User: The target is photosystem II extrinsic protein U from Cyanidium caldarium: RIDYEGIGYLGGGDKIDVNNANVRAYRKFPGLYPTAAKKIVQGGPYGTPDDILKNPELSERDKEVIKKYMDRFVALPPTPEYFTDRVNNGIYK

The starting minibinder is: SITDEEAEDLMDQAISAAEALKNGDKEKEEPLKDDALTMEEVLSEGGLSRRTRRRLERVLERAKEALRAAQ

Predicted structure:
Amino acid sequence: RIDYEGIGYLGGGDKIDVNNANVRAYRKFPGLYPTAAKKIVQGGPYGTPDDILKNPELSERDKEVIKKYMDRFVALPPTPEYFTDRVNNGIYK
Amino acid sequence: SITDEEAEDLMDQAISAAEALKNGDKEKEEPLKDDALTMEEVLSEGGLSRRTRRRLERVLERAKEALRAAQ
């Protein structure tokens, strides 16, 4: 599970945990949401944020936008409760 | 593909950025350019209801007007 240190990366802080954050957390990064963000969420989990760029589904524009925000990403260990809900906005907990 | 709900979220962001840009918030120009490119991608993919696609087209034109006016 993500303890106290990881909660700020689910959408409320400077950085986003690309393994656990809900797709809607990416709305604060223009150009990422919704298209690139869905590919990030669906392609996880990642060992490091750079691994996102290995996804063959990314367009060239997706790659440009992801690289633009790469310093805003962290890759924390997947927590089953958050990882499963990344697409569903948490309604089914 | 992108759902109607996701397209609505995108449109809300673009409308807000376009209005801010028209009101002199120059920092919204680059975000609005990004939103416009994303709206073009979503339109090219298909999958939206006819109503949502039509609204998205109108919001995209509104974004382009704001960008043109800022130049």
């Amino acid at each position: 599970r993500i303890d106290y240190e990881g909660i700020g990366y689910l959408g409320g802080g400077d950085k986003i945990d690309v393994n656990n954050a809900n797709v809607r957390a990416y709305r604060k990064f223009p150009g990422l949401y919704p298209t690139a963000a869905k590919k990030i969420v669906q392609g996880g989990p990642y060992g490091t944020p750079d691994d996102i760029l290995k996804n063959p589904e990314l367009s060239e524009r997706d790659k440009e936008v992801i690289k633009k925000y790469m310093d805003r990403f962290v890759a924390l260990p997947p927590t089953p409760e958050y990882f499963t809900d990344r697409v569903n906005n948490g309604i089914y907990k | 593909s992108i759902t109607d709900e996701e397209a609505e979220d995108l449109m809300d962001q673009a409308i807000s950025a376009a209005e801010a840009l028209k009101n002199g918030d120059k920092e919204k120009e680059e975000p609005l350019k990004d939103d416009a490119l994303t709206m073009e991608e979503v339109l090219s993919e298909g999958g939206l209801s006819r109503r949502t696609r039509r609204r998205l087209e109108r919001v995209l034109e509104r974004a382009k007007e704001a960008l043109r006016a800022a130049q």

How does it sit?

Expert: All structures and binding outcomes here are computed, not measured. In binder helix 1, Glu6 pairs with target Lys38, Asp9 with target Arg24 and Arg27, and Gln13 hydrogen-bonds to the Arg27 backbone. Helix 2 runs across target Pro30, Gly31 and Thr35, reaching Arg61 and Lys68. The best design so far serves as the template for each candidate.

User: Evaluate Q13M with T38S: better, worse or equivalent?

Expert: Far worse, by prediction. Binder Gln13 and Thr38 lose their hydrogen bonds to target Arg27 and Arg61. The binder docks differently, with Met13 against target Val87 and Ser38 bonded to target Arg27. Neither substitution can be blamed alone.

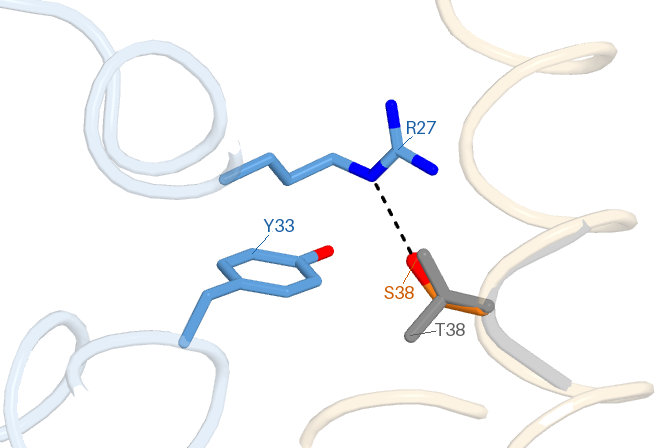
T38S near target Arg27 and Tyr33, with the old binder overlaid on the new pose, the old side chain gray, the new orange and target residues blue. The close-ups each come from a single predicted structure, whose polar contacts are dashed; the discussion ignores those that don't recur across predictions.

User: What would you anticipate from L37Y?

Expert: A predicted improvement, making this the template. The helix 2 tyrosine rests against target Arg61, as leucine does. An aromatic ring may suit arginine's flat, charged group better, although three polar contacts from other binder residues to Arg61 disappear.

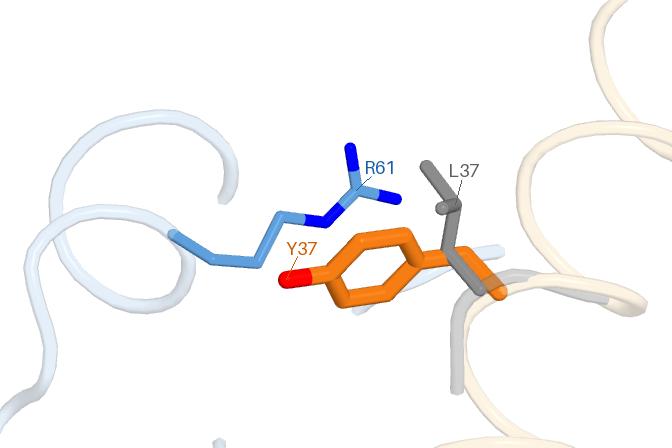
L37Y beside target Arg61.

User: Can A20G be regarded as beneficial?

Expert: No, it is predicted to be detrimental. Neither residue steadily touches the target, so contacts don't explain it. Glycine may loosen helix 1.

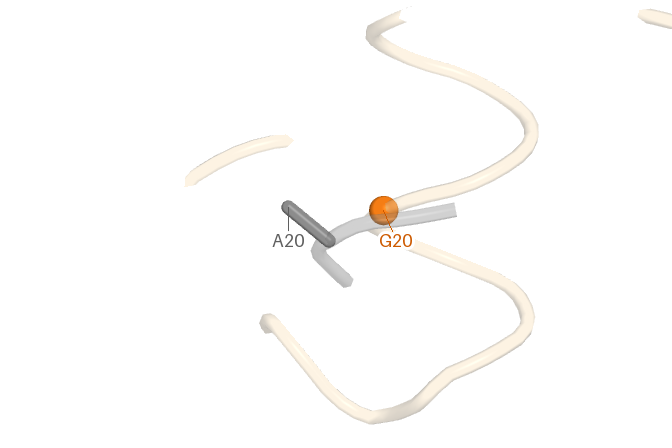
A20G, with no target residue nearby.

User: Do E5F, D34L, T38S and E41Q together favor binding or disfavor it?

Expert: The predictions favor them, and all four enter the template. Phe5 gives a previously unengaged position contact with target Lys93. Leu34 trades aspartate's salt bridges for packing against target Val65 and Lys68, retaining Pro30. Ser38 hydrogen-bonds to the backbone of target Gly31 and Tyr33, which threonine only grazes. Gln41 replaces a like-charge encounter with target Asp62 by a hydrogen bond. Any of these may contribute.

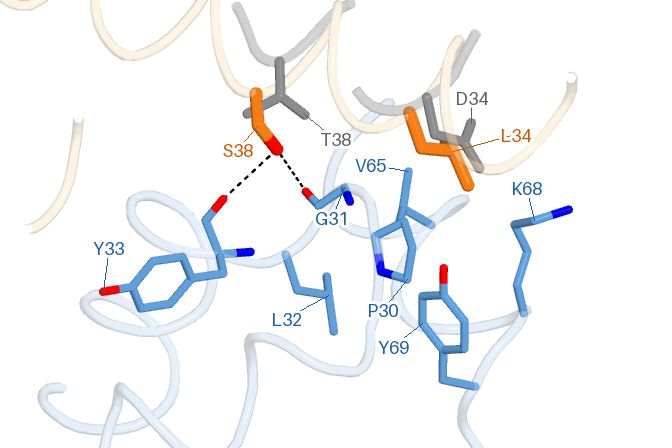
D34L and T38S among target Pro30, Gly31, Tyr33, Val65 and Lys68.

User: Is S38H with V42L better, worse or equivalent?

Expert: Far worse in the prediction. No reliable pose emerges to compare with Ser38's backbone bonds or Val42's packing against target Pro34. The larger side chains may crowd this close-fitting part of helix 2.

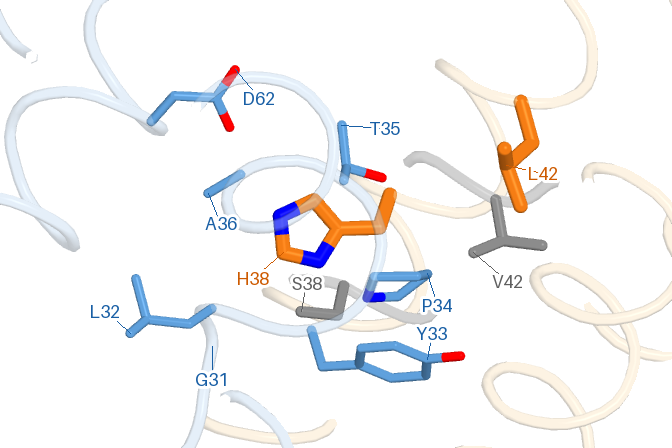
S38H and V42L near target Gly31, Tyr33, Pro34 and Thr35.

User: What should I expect from M11V?

Expert: Essentially no predicted change, so the template stays. Neither side chain at this helix 1 position holds a target contact.

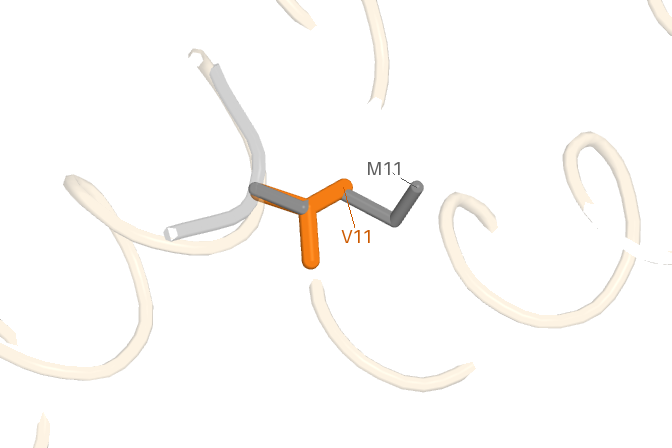
M11V, with no target residue nearby.

User: Is T3Y with Y37Q beneficial?

Expert: No, it is computed to be inconsequential and isn't kept. Loop residue Tyr3 lies against target Asn89 and Gly90, where threonine only brushes Gly90. Gln37 exchanges tyrosine's hydrogen bonds to target Ser59 and Asp62 for one to Arg61. Gains and losses may cancel.

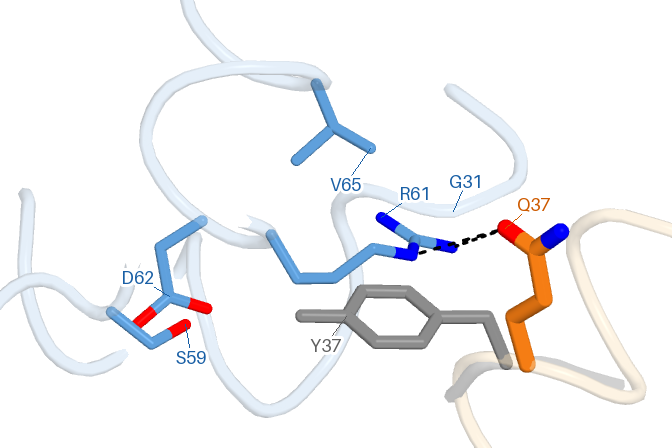
Y37Q beside target Ser59, Arg61 and Asp62.

User: Does I2V favor binding or disfavor it?

Expert: It slightly favors predicted binding, and joins the template. This loop residue touches target Pro34 and Lys38 either way, while binder Ser1 and Phe5 each lose a contact, leaving the small gain unexplained.

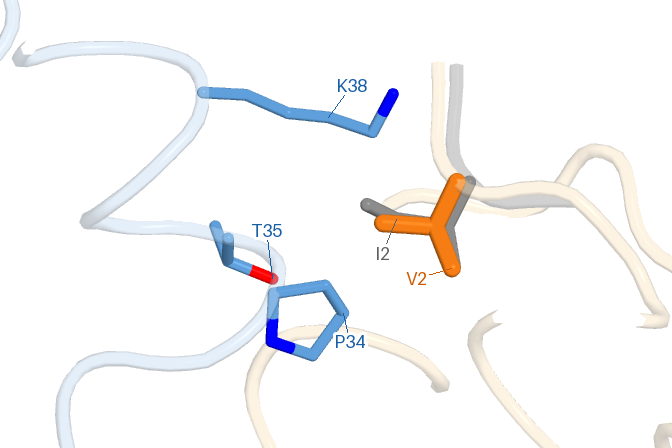
I2V beside target Pro34, Thr35 and Lys38.

User: Evaluate V2I, F5E, Y37L and Q41E together.

Expert: A worse binder, as modelled. These reversions give Glu5 and Glu41 salt bridges to target Arg24 and Arg61, respectively. However, Leu37 lacks tyrosine's hydrogen bonds, and Glu41 again puts negative charge beside target Asp62. Those costs may outweigh the bridges.

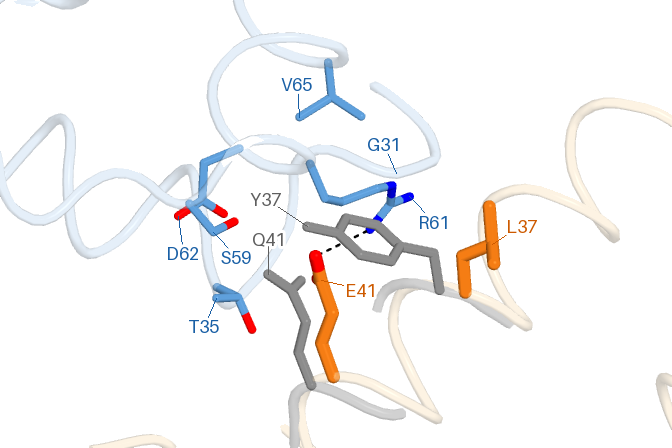
Q41E and Y37L near target Thr35, Ser59, Arg61 and Asp62.

User: What would you anticipate from V2E, F5W, D9Q and P31Y?

Expert: A predicted decline. Glu2 leaves target Pro34 and Lys38 for Arg24 and Tyr92. Trp5 keeps target Arg24 and adds Arg27, while Tyr31 stays on target Pro30. Neutral Gln9 forfeits aspartate's salt bridges to both arginines, a plausible cost that isn't isolated here.

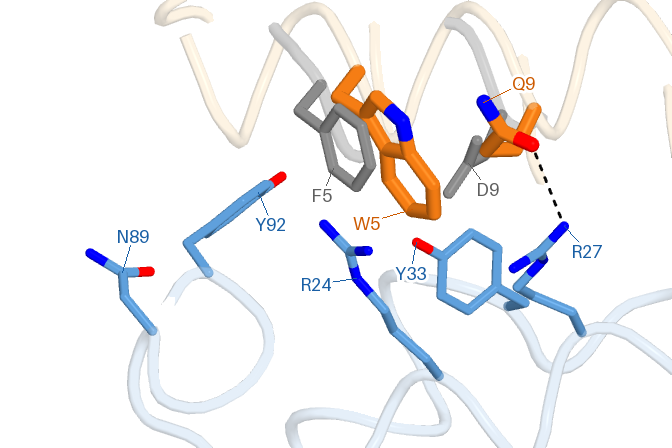
D9Q and F5W near target Arg24, Arg27 and Tyr33.

User: Can D9E with M11V be called beneficial?

Expert: No, the predicted effect is negligible, and the template stands. Glu9 preserves the bridges to target Arg24 and Arg27 and the hydrogen bond to Tyr33, suggesting that charge matters more than length. Binder position 11 remains unengaged.

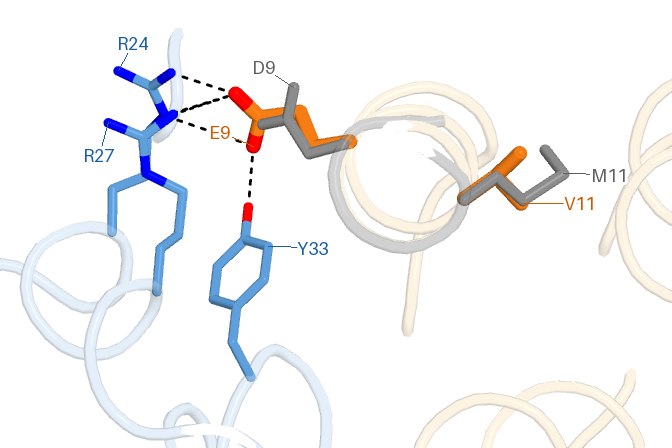
D9E and M11V, with target Arg24, Arg27 and Tyr33.

User: Does K28Q favor binding or disfavor it?

Expert: Neither, the prediction suggests, so it isn't adopted. This helix 2 position has no lasting target contact, whether charged or neutral.

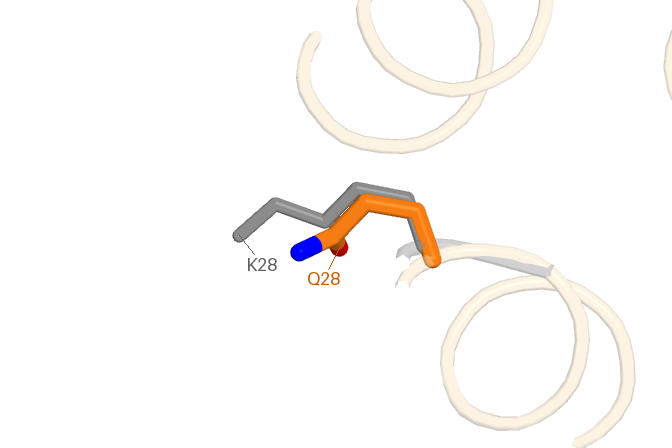
K28Q, with no target residue nearby.

User: Is S38A with V42Q better, worse or equivalent?

Expert: Worse, as computed. Ala38 touches target Gly31 but lacks the hydroxyl that bonds to the target backbone. Gln42 keeps valine's contact with target Pro34, though a polar side chain may suit that ring less. Either could be responsible.

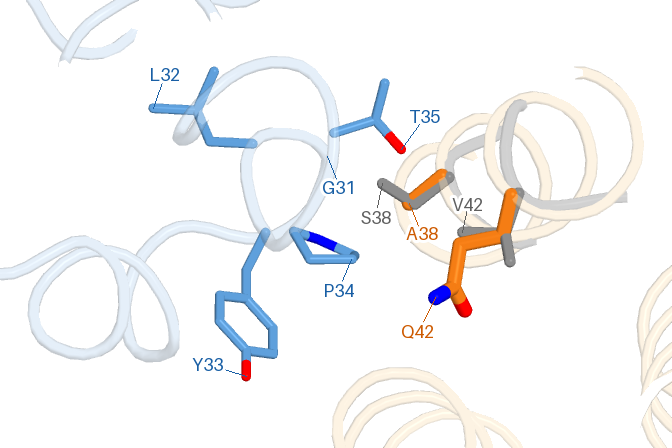
S38A and V42Q near target Gly31, Tyr33 and Pro34.

User: What would Y37L alone do?

Expert: Predicted binding declines. Leucine only skims target Arg61 and loses the hydrogen bonds to Ser59 and Asp62. This polar patch apparently rewards tyrosine's reach and hydroxyl.

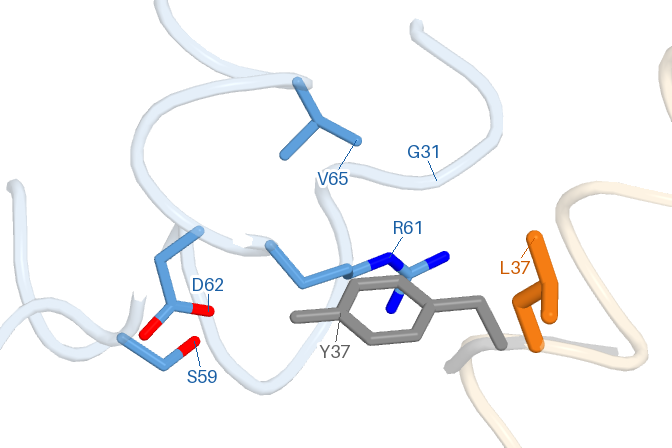
Y37L beside target Ser59, Arg61 and Asp62.

User: Is Q13M with S38D beneficial?

Expert: No, it is predicted to be severely detrimental. Met13 lies against target Arg27 and Tyr33 without glutamine's backbone bond. Asp38 abandons the backbone of target Gly31 and Tyr33 for Thr35 and Arg61, and the pose shifts. Both substitutions remove hydrogen-bond donors that may hold the helices in place.

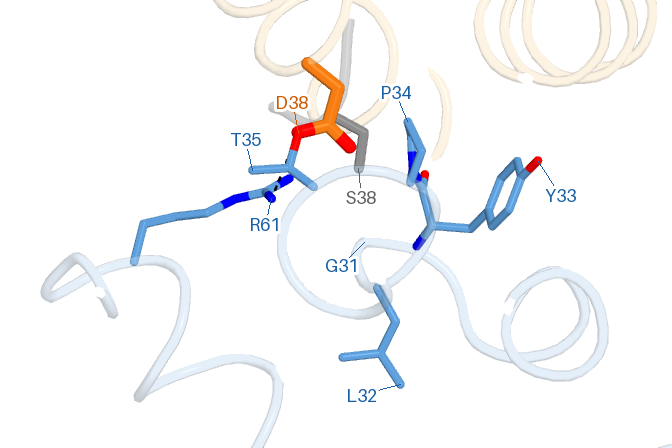
S38D near target Gly31, Tyr33, Thr35 and Arg61.

User: Does Q13M with Y37I favor binding or disfavor it?

Expert: The prediction disfavors it. Met13 again replaces the bond to target Arg27 with packing. Ile37 touches target Arg61 but cannot bond to Ser59 or Asp62. Nonpolar contact seems a poor exchange here.

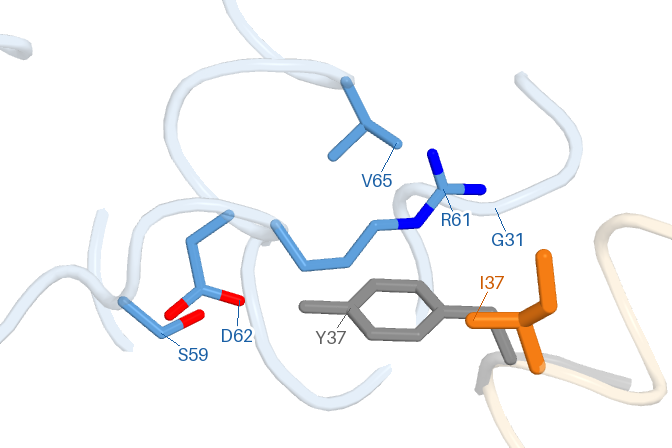
Y37I beside target Ser59, Arg61 and Asp62.

User: Evaluate S16D with D35Y.

Expert: A better binder by prediction, and the new template. On helix 2, Tyr35 settles against target Pro30, which aspartate hardly reaches, and aromatic rings often pack well with proline. Binder position 16 makes no steady contact before or after, but its contribution can't be excluded.

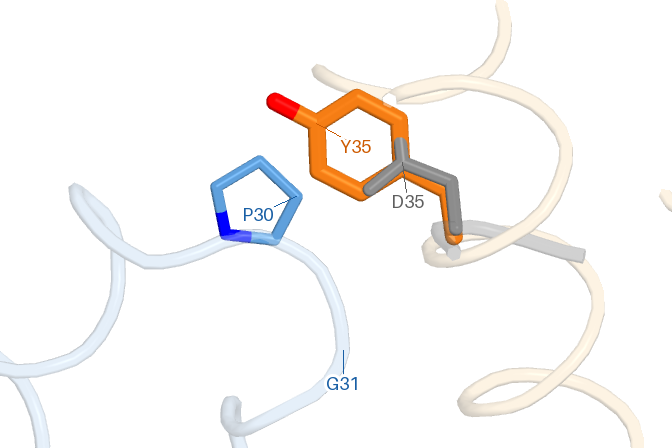
D35Y beside target Pro30 and Gly31.

User: Which candidate is best overall, and what does this target want?

Expert: That one, predicted to be far better than the start, with a confidently modelled interface. It carries I2V, E5F, S16D, D34L, D35Y, L37Y, T38S and E41Q: SVTDFEAEDLMDQAIDAAEALKNGDKEKEEPLKLYAYSMEQVLSEGGLSRRTRRRLERVLERAKEALRAAQ

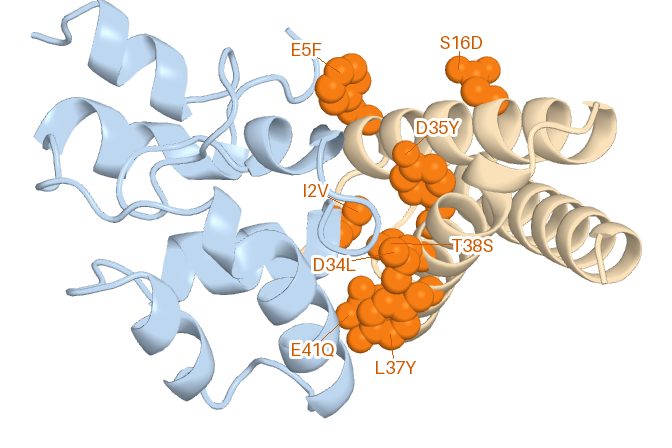
The final complex, with the target pale blue, the binder pale orange and substituted side chains as orange spheres.

On binder helix 1, the predictions favor acids at positions 6 and 9, facing target Lys38, Arg24 and Arg27, and a hydrogen-bonding Gln13. On helix 2, they favor a small hydroxyl at 38 for the target backbone, a neutral amide at 41 beside target Asp62, and tyrosine at 37, though glutamine there is tolerated alongside Tyr3. Around these polar contacts, binder Leu34 and Tyr35 cover target Pro30, while binder Val2, Leu10 and Val42 cover target Pro34.

The predictions argue against leucine at binder position 37 and glycine at 20. On evidence from combined substitutions only, they also discourage Met13, Ile37, an uncharged position 9, an acidic 41, and histidine, aspartate or alanine at 38.